Client: My target is a Paenibacillus 2-haloalkanoic acid dehalogenase: MLIDQAKEVVTVLRKKYKTGLITNGKTNIQYGKIDQIGMRNDFDIIIVSEEAGVKKPDPSIFEMACTALDVRSEECIYIGDHPMNDIEGAFRAGMETIWMQANQPWQDGLTAKPLHTIDQLSKLKELL

My starting nanobody is: EVQLVESGGGLVQAGGSLRLSCVASGIDVSTNYMAWYRQPPGNERDWVATIFSRYINSADSVKGRFTVSRDNAKNTLYLQMNSLEPEDTATYYCWDQLGDIWGQGTLVTVSS

The predicted pose of the binder on its target:
């Protein structure tokens, strides 16, 4: 069910946007998850932290994605669920953010100000 | 349209060196996110090294021994493998992420 929403959302958004995926983890594991949900070809770039040699929230991994997509960070919106790794990391790299509320509470001391906070990925189709 | 052709594999003694080549057509190795993977007999493919723009990284198991590089004039990606160990025995594949394109592979056998 959530997997179906993610694929549908990315399919719609790809009609208007360049799409990328940044994930922390081991190469075999992360590509295996992407293959299992059938989304290997739904992104213009996939960056796995093991391959990149750097992980979220380090700004270098977000900069790598911008280079791959030939865009500036100011032109990007990053969607993620982890307040520090995803939202604060992307914000510090110069991106706008949308926080997907899941099991992670917002952490004290973060400076990011997401454009939106959502609880369903399908909301992205309305906001973007 | 996009093709990747690996070559340079063979039998080598432990401690030896080998350089693999991946000749590309239909893409530009100078700009694409590309990698080397290897598949030991009977096992899944394992990531070896990635090159993209100025970014280069390699797996811990080969760091310091294997070097990925490219020759833009020949549109060719290289993997220089030094201090080879029997555990490096595998079929080595070149990969282009954008098209999810793999070459046919080149076999490397490292004898003890």
């Amino acid at each position: 069910m959530l997997i179906d929403q993610a694929k549908e959302v990315v399919t719609v958004l790809r009609k208007k946007y360049k799409t990328g995926l940044i994930t922390n983890g081991k190469t075999n594991i992360q590509y295996g998850k992407i293959d299992q949900i059938g989304m290997r070809n739904d992104f213009d770039i996939i960056i796995v932290s093991e391959e990149a040699g750097v992980k979220k929230p380090d700004p270098s991994i977000f900069e790598m994605a911008c280079t791959a997509l030939d865009v500036r960070s100011e032109e990007c919106i990053y969607i993620g669920d982890h307040p520090m790794n995803d939202i604060e990391g992307a914000f510090r790299a110069g991106m706008e953010t949308i926080w997907m509320q899941a099991n992670q509470p917002w952490q004290d001391g973060l400076t990011a100000k997401p454009l939106h906070t959502i609880d369903q990925l399908s909301k992205l189709k309305e906001l973007l | 349209e996009v093709q990747l052709v690996e070559s340079g594999g063979g039998l080598v003694q432990a401690g030896g060196s080998l350089r693999l080549s991946c000749v590309a057509s239909g893409i530009d190795v100078s700009t694409n996110y590309m990698a080397w993977y290897r598949q030991p007999p009977g096992n899944e493919r394992d990531w070896v090294a990635t090159i993209f723009s100025r970014y280069i990284n390699s797996a811990d198991s080969v760091k310091g021994r294997f070097t990925v590089s490219r020759d833009n004039a020949k549109n060719t990606l290289y993997l220089q493998m030094n201090s080879l160990e029997p555990e490096d025995t595998a079929t080595y594949y070149c990969w282009d992420q954008l098209g999810d394109i793999w070459g046919q592979g080149t076999l490397v056998t490292v004898s003890s």

How does it sit, numbering each chain sequentially?

Consultant: Every structure and outcome here is computed, not measured. The nanobody's Tyr33 and Tyr37 hydrogen-bond to target Glu51, with framework Trp47 lying alongside. In CDR2, Phe52 and Tyr55 cover the target's helical Met64, and Asn57 bonds to the backbone of target Glu50 and Glu51. In CDR3, Trp95 rests against target Tyr31, Gln97 bonds to that tyrosine and the target's Ile46 backbone, and Asp100 pairs with target Arg40.

Client: Calling the best design so far the parent, do Thr50Arg, Tyr55Met and Leu98Lys together improve binding, or are they a liability?

Consultant: A predicted liability. In the parent, Thr50 grazes target Glu51, Tyr55 covers Met64 and Leu98 brushes Asp44. Positive charges near those acids sound attractive, but the mutant has no reliable pose to show what goes wrong.

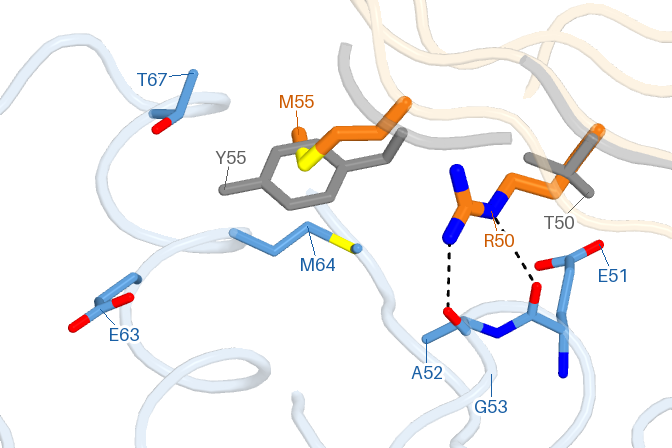
Thr50Arg and Tyr55Met near target Glu51 and Met64, with old side chains gray, new ones orange and target residues blue. These views use one predicted model apiece and draw its polar contacts as dashes; the text goes by what most predictions agree on, which may be fewer bonds.

Client: Where does the Thr50Asp, Asn57Lys mutant land relative to the parent?

Consultant: Below it, in the predictions, and without a dependable pose. Aspartate may repel target Glu51, while lysine gives up the amide that bonds to the target's backbone there.

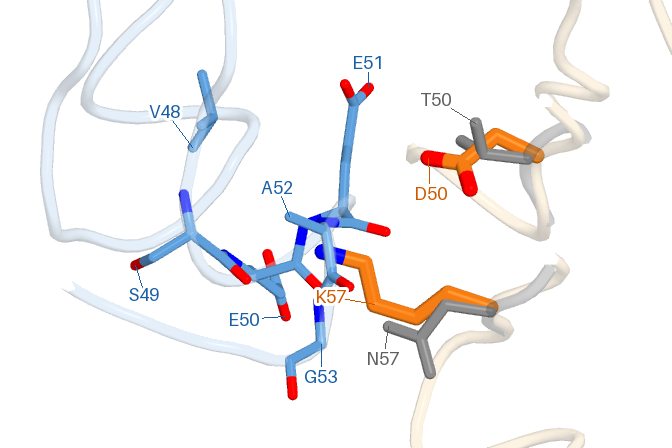
Asn57Lys and Thr50Asp, laid onto the parent's pose, near target Glu50, Glu51 and Ala52.

Client: Explain what Phe52Val with Ser53Thr does to binding.

Consultant: The pair is predicted to impair it, leaving the pose uncertain. Ser53 only skims target Thr67, but Phe52 spans Met64 and Ala68, a hydrophobic patch that valine may be too short to cover.

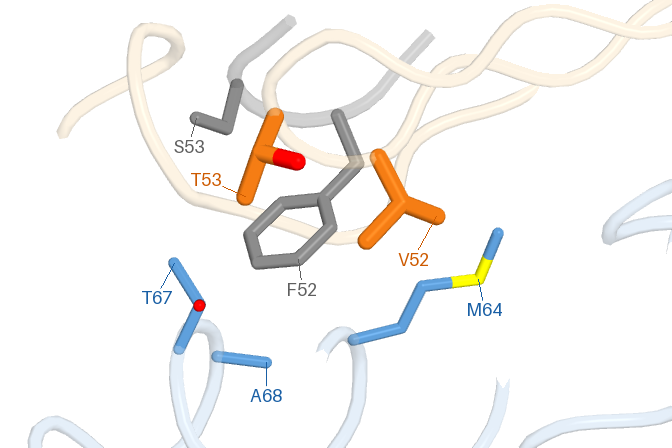
Phe52Val and Ser53Thr beside target Met64, Thr67 and Ala68.

Client: Is the Thr31Asp, Tyr33Phe mutant worth pursuing?

Consultant: No, its expected binding is worse, and its placement is unclear. The nanobody's Thr31 has no lasting contact to lose. Phenylalanine, however, lacks the hydroxyl Tyr33 offers target Glu51, a plausible cost.

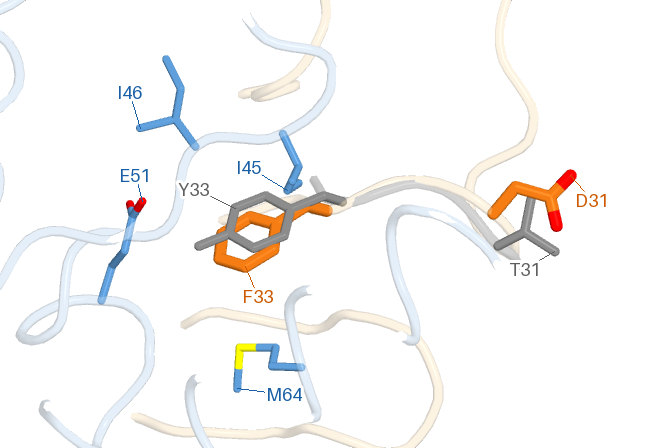
Tyr33Phe and Thr31Asp with target Ile45, Glu51 and Met64.

Client: Would replacing the parent with the Asn57Gly, Gln97Asn mutant improve our hit?

Consultant: No, it's a predicted setback with no trustworthy pose. Glycine removes the side chain lying along target Ala52 and Gly53, and asparagine shortens the reach toward target Tyr31. Either could matter.

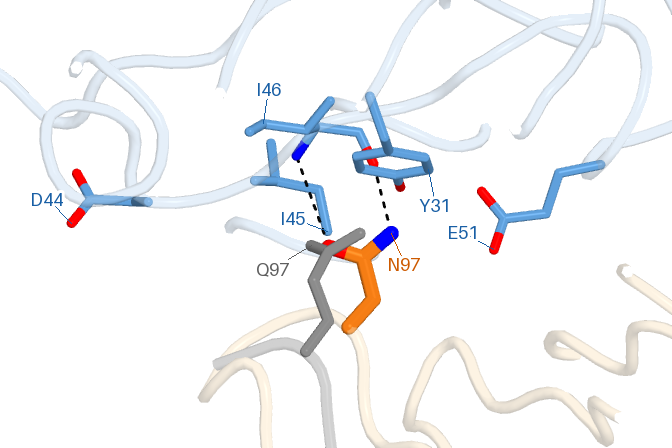
Gln97Asn near target Tyr31, Ile45 and Ile46.

Client: Do Tyr55Phe and Leu98Gln help or hurt?

Consultant: They improve predicted binding, so this mutant becomes the parent. Phe55 still covers target Met64, a nonpolar contact that needs no hydroxyl. Gln98 brushes target Asp44, as leucine does, and now Ile45 too. Meanwhile Asn57 loses its bond to the target's Glu51 backbone, and Gln97 its bond to Tyr31, so the contacts don't readily explain the gain.

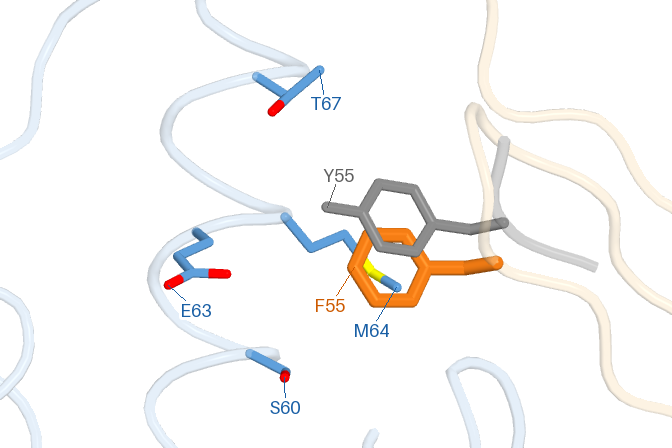
Tyr55Phe beside target Ser60, Glu63 and Met64.

Client: Where do Ser58Tyr and Gln97Asn put us?

Consultant: Far above the parent in the predictions, and both carry forward. Neither residue at 58 makes steady contact. Asn97 keeps the bond to the target's Ile46 backbone but leans on Ile45 instead of Ile46. Elsewhere, Thr50 gains a bond to the target's Glu51 backbone, and Trp95 trades target Tyr31 for Glu51.

The shorter amide may seat the nanobody better along this strand, though Tyr58 could contribute indirectly. It also casts suspicion on Asn57Gly in the earlier pairing, albeit in a different parent.

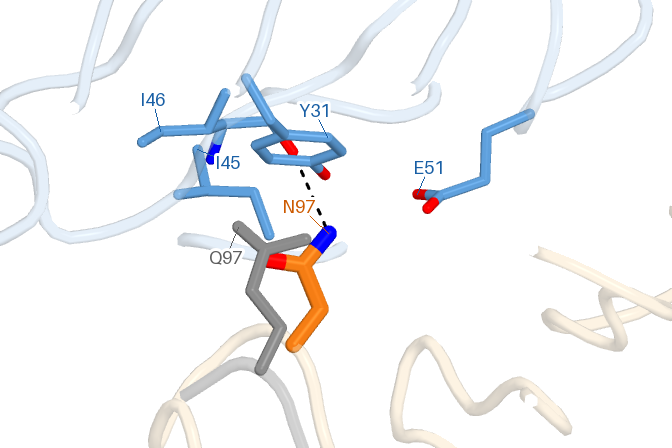
Gln97Asn with target Ile45, Ile46 and Glu51.

Client: What do Tyr33Phe and Asn97Arg do to binding?

Consultant: They sharply impair it in the predictions. Arg97 keeps the target's Ile46 backbone bond, reaches Tyr31 and forms a salt bridge with Glu51. But the pose shifts, Phe33 cannot hydrogen-bond to Glu51, and Tyr37 loses its bond there too. The new charge pair apparently doesn't make up for the disturbed arrangement.

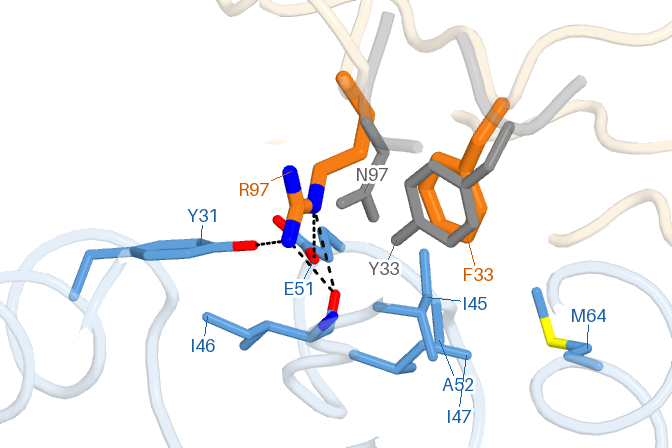
Asn97Arg and Tyr33Phe around target Tyr31, Ile46 and Glu51.

Client: Is Asn97Met with Asp100Gln worth pursuing?

Consultant: No, modelled binding is much worse. Met97 touches target Tyr31, Ile45 and Ile46 but loses the backbone hydrogen bond, and Trp95 comes away from target Glu51. Gln100, like the aspartate, only skims target Arg40 and Asn41. I infer that hydrophobic contact is a poor substitute for a polar group at this strand's edge.

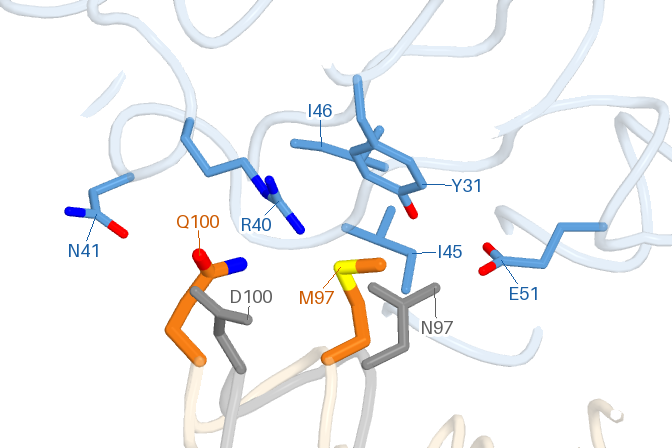
Asn97Met and Asp100Gln near target Arg40, Asn41, Ile45 and Ile46.

Client: Would adopting Ser30Glu, Ser53Asp and Asp100Asn improve our hit?

Consultant: Yes, it's a predicted improvement, and this becomes the parent. Glu30, like serine, makes no lasting contact, and Asp53 newly brushes target Thr67. Asn100 turns a glancing contact into a hydrogen bond with target Asn41, while the nanobody's Arg54 gains a salt bridge with target Glu63. An amide can both donate and accept hydrogen bonds, which may suit Asn41, but the three swaps share the credit.

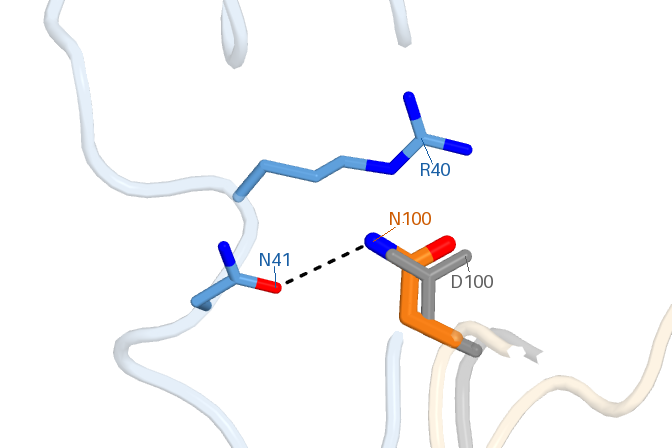
Asp100Asn beside target Arg40 and Asn41.

Client: Are Phe52Leu and Asn100Asp an asset or a liability?

Consultant: A liability, as computed. Leu52 touches the same target residues as the ring: Met64, Thr67 and Ala68. Asp100 exchanges the Asn41 bond for a salt bridge with target Arg40. Trp47 also loses target Thr27, and Phe55 loses Ser60. Leucine may fill the patch less well, or the neutral amide may be preferable at 100.

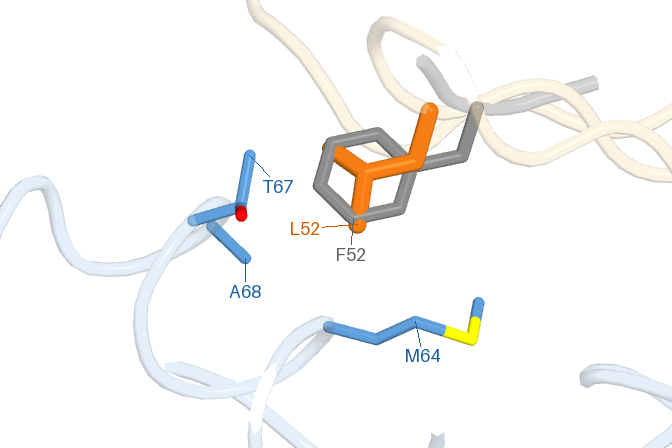
Phe52Leu against target Met64, Thr67 and Ala68.

Client: Where does Phe52Leu land when paired with Phe55Leu?

Consultant: Far below the parent, by prediction. Leu52 again keeps its neighbors, but Leu55 holds only target Met64, losing Ser60, and the Arg54 bridge to target Glu63 disappears. That suggests this helix prefers broad aromatic rings to smaller branched side chains, even hydrophobic ones.

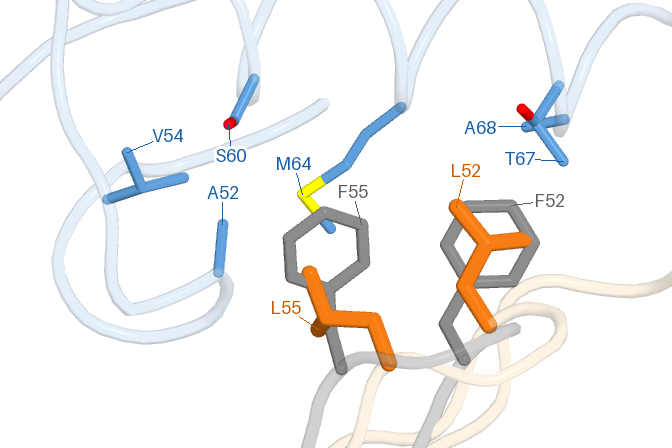
Phe52Leu and Phe55Leu near target Ser60, Met64 and Ala68.

Client: Explain the effect of Asp53Tyr with Asn57Thr.

Consultant: Predicted binding is about unchanged, so the parent stays. Tyr53 makes fuller contact with target Thr67. Thr57 still lies along target Ala52 and Gly53, and bonds to the backbone of Ala52 instead of Glu50. A small polar side chain seems sufficient there, although the swaps could be offsetting each other.

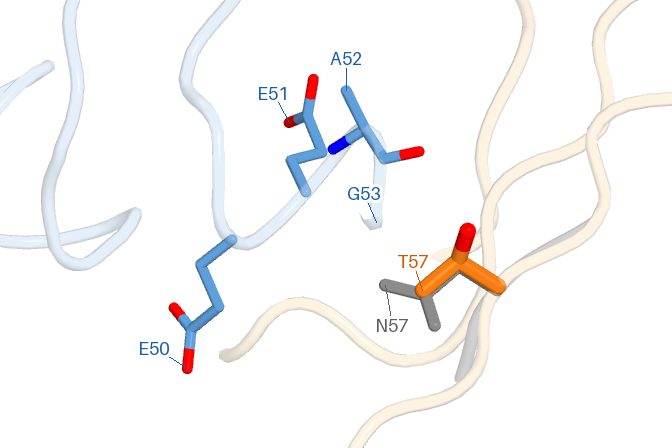
Asn57Thr beside target Glu50, Ala52 and Gly53.

Client: Is the Phe52Tyr, Asn97Met mutant worth pursuing?

Consultant: No, it's expected to bind far worse, and no convincing pose emerges. Tyrosine brings a hydroxyl to the largely nonpolar patch around target Met64, and methionine's side chain cannot bond to the target's Ile46 backbone. Since Met97 appears in another poor mutant, Tyr52 can't be judged separately.

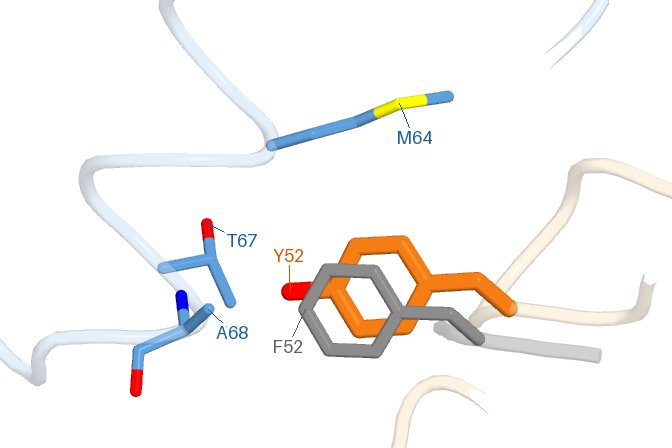
Phe52Tyr near target Met64, Thr67 and Ala68.

Client: Would moving to Tyr33Phe with Phe52Ala improve our hit?

Consultant: No, that's a large predicted setback. Phe33 still touches target Glu51 but has no hydrogen bond to it. The nanobody's new Ala52 only grazes target Met64, leaving Thr67 and Ala68 behind, and Asn100 loses target Asn41. Giving up a polar anchor and hydrophobic cover together probably accounts for the drop.

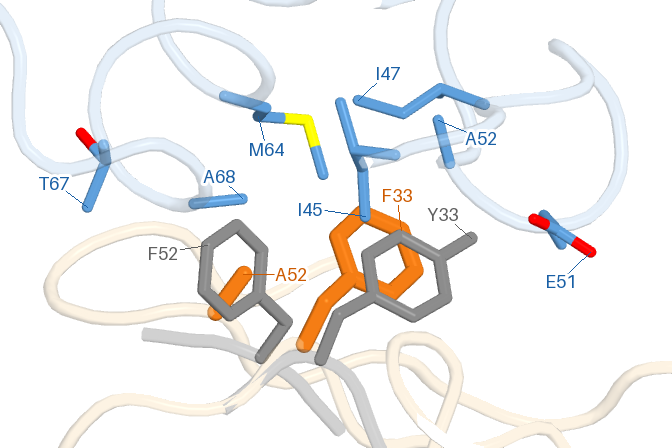
Tyr33Phe and Phe52Ala around target Glu51, Met64 and Ala68.

Client: Do Tyr33Ser and Phe55Ile improve binding or work against it?

Consultant: They work strongly against it in the predictions. Ser33 keeps a hydroxyl but loses target Glu51 and Met64, merely brushing Ile45. Ile55 leaves target Ser60 and Met64 for a faint touch on Ala52. Thr50 now bonds to the target's Glu51 side chain, but Tyr37 no longer does. A hydroxyl at 33 seems to need the ring to position it.

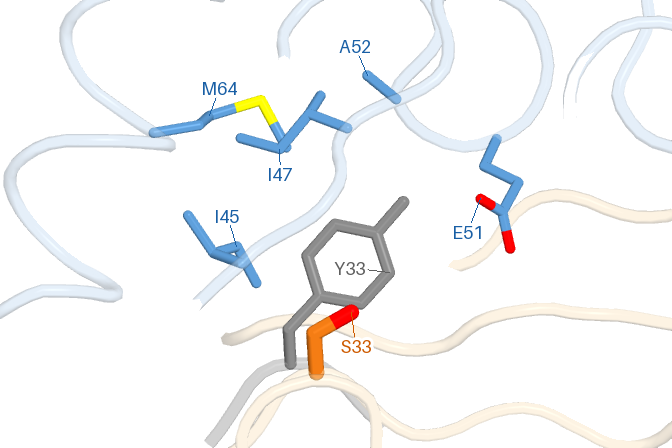
Tyr33Ser near target Ile45, Glu51 and Met64.

Client: Which design is best overall?

Consultant: The one carrying Ser30Glu, Ser53Asp, Tyr55Phe, Ser58Tyr, Gln97Asn, Leu98Gln and Asp100Asn. Its predicted binding is far better than the starting design's, and its modelled interface is confident. Its sequence is: EVQLVESGGGLVQAGGSLRLSCVASGIDVETNYMAWYRQPPGNERDWVATIFDRFINYADSVKGRFTVSRDNAKNTLYLQMNSLEPEDTATYYCWDNQGNIWGQGTLVTVSS

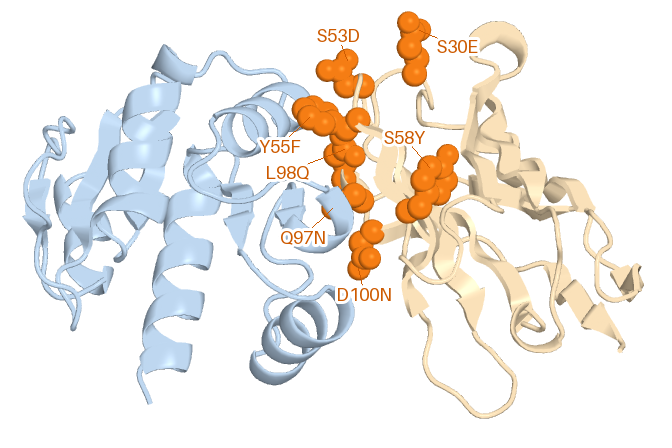
The whole final complex, with the target pale blue, the nanobody pale orange and side chains that differ from the start as orange spheres.

Client: So what does this target want from a binder?

Consultant: The predictions favor surrounding target Glu51, with hydrogen bonds from Tyr33 and Tyr37, a backbone bond from Thr50, and Trp47 and Trp95 close against it. They favor phenylalanines at 52 and 55 over the target's Met64 helix, with Arg54 pairing with target Glu63. Short polar side chains suit the remaining anchors: asparagine or threonine at 57 for the backbone around target Ala52, asparagine at 97 for the target's Ile46 backbone, and asparagine at 100 for target Asn41.

They disfavor replacing Tyr33, shrinking either phenylalanine, putting charge at 50, lysine or glycine at 57, and arginine or methionine at 97. Those preferences are inferred from combined swaps, but across them, an extra salt bridge or hydrophobic contact is no assurance of better predicted binding when the existing hydrogen bonds and aromatic cover give way.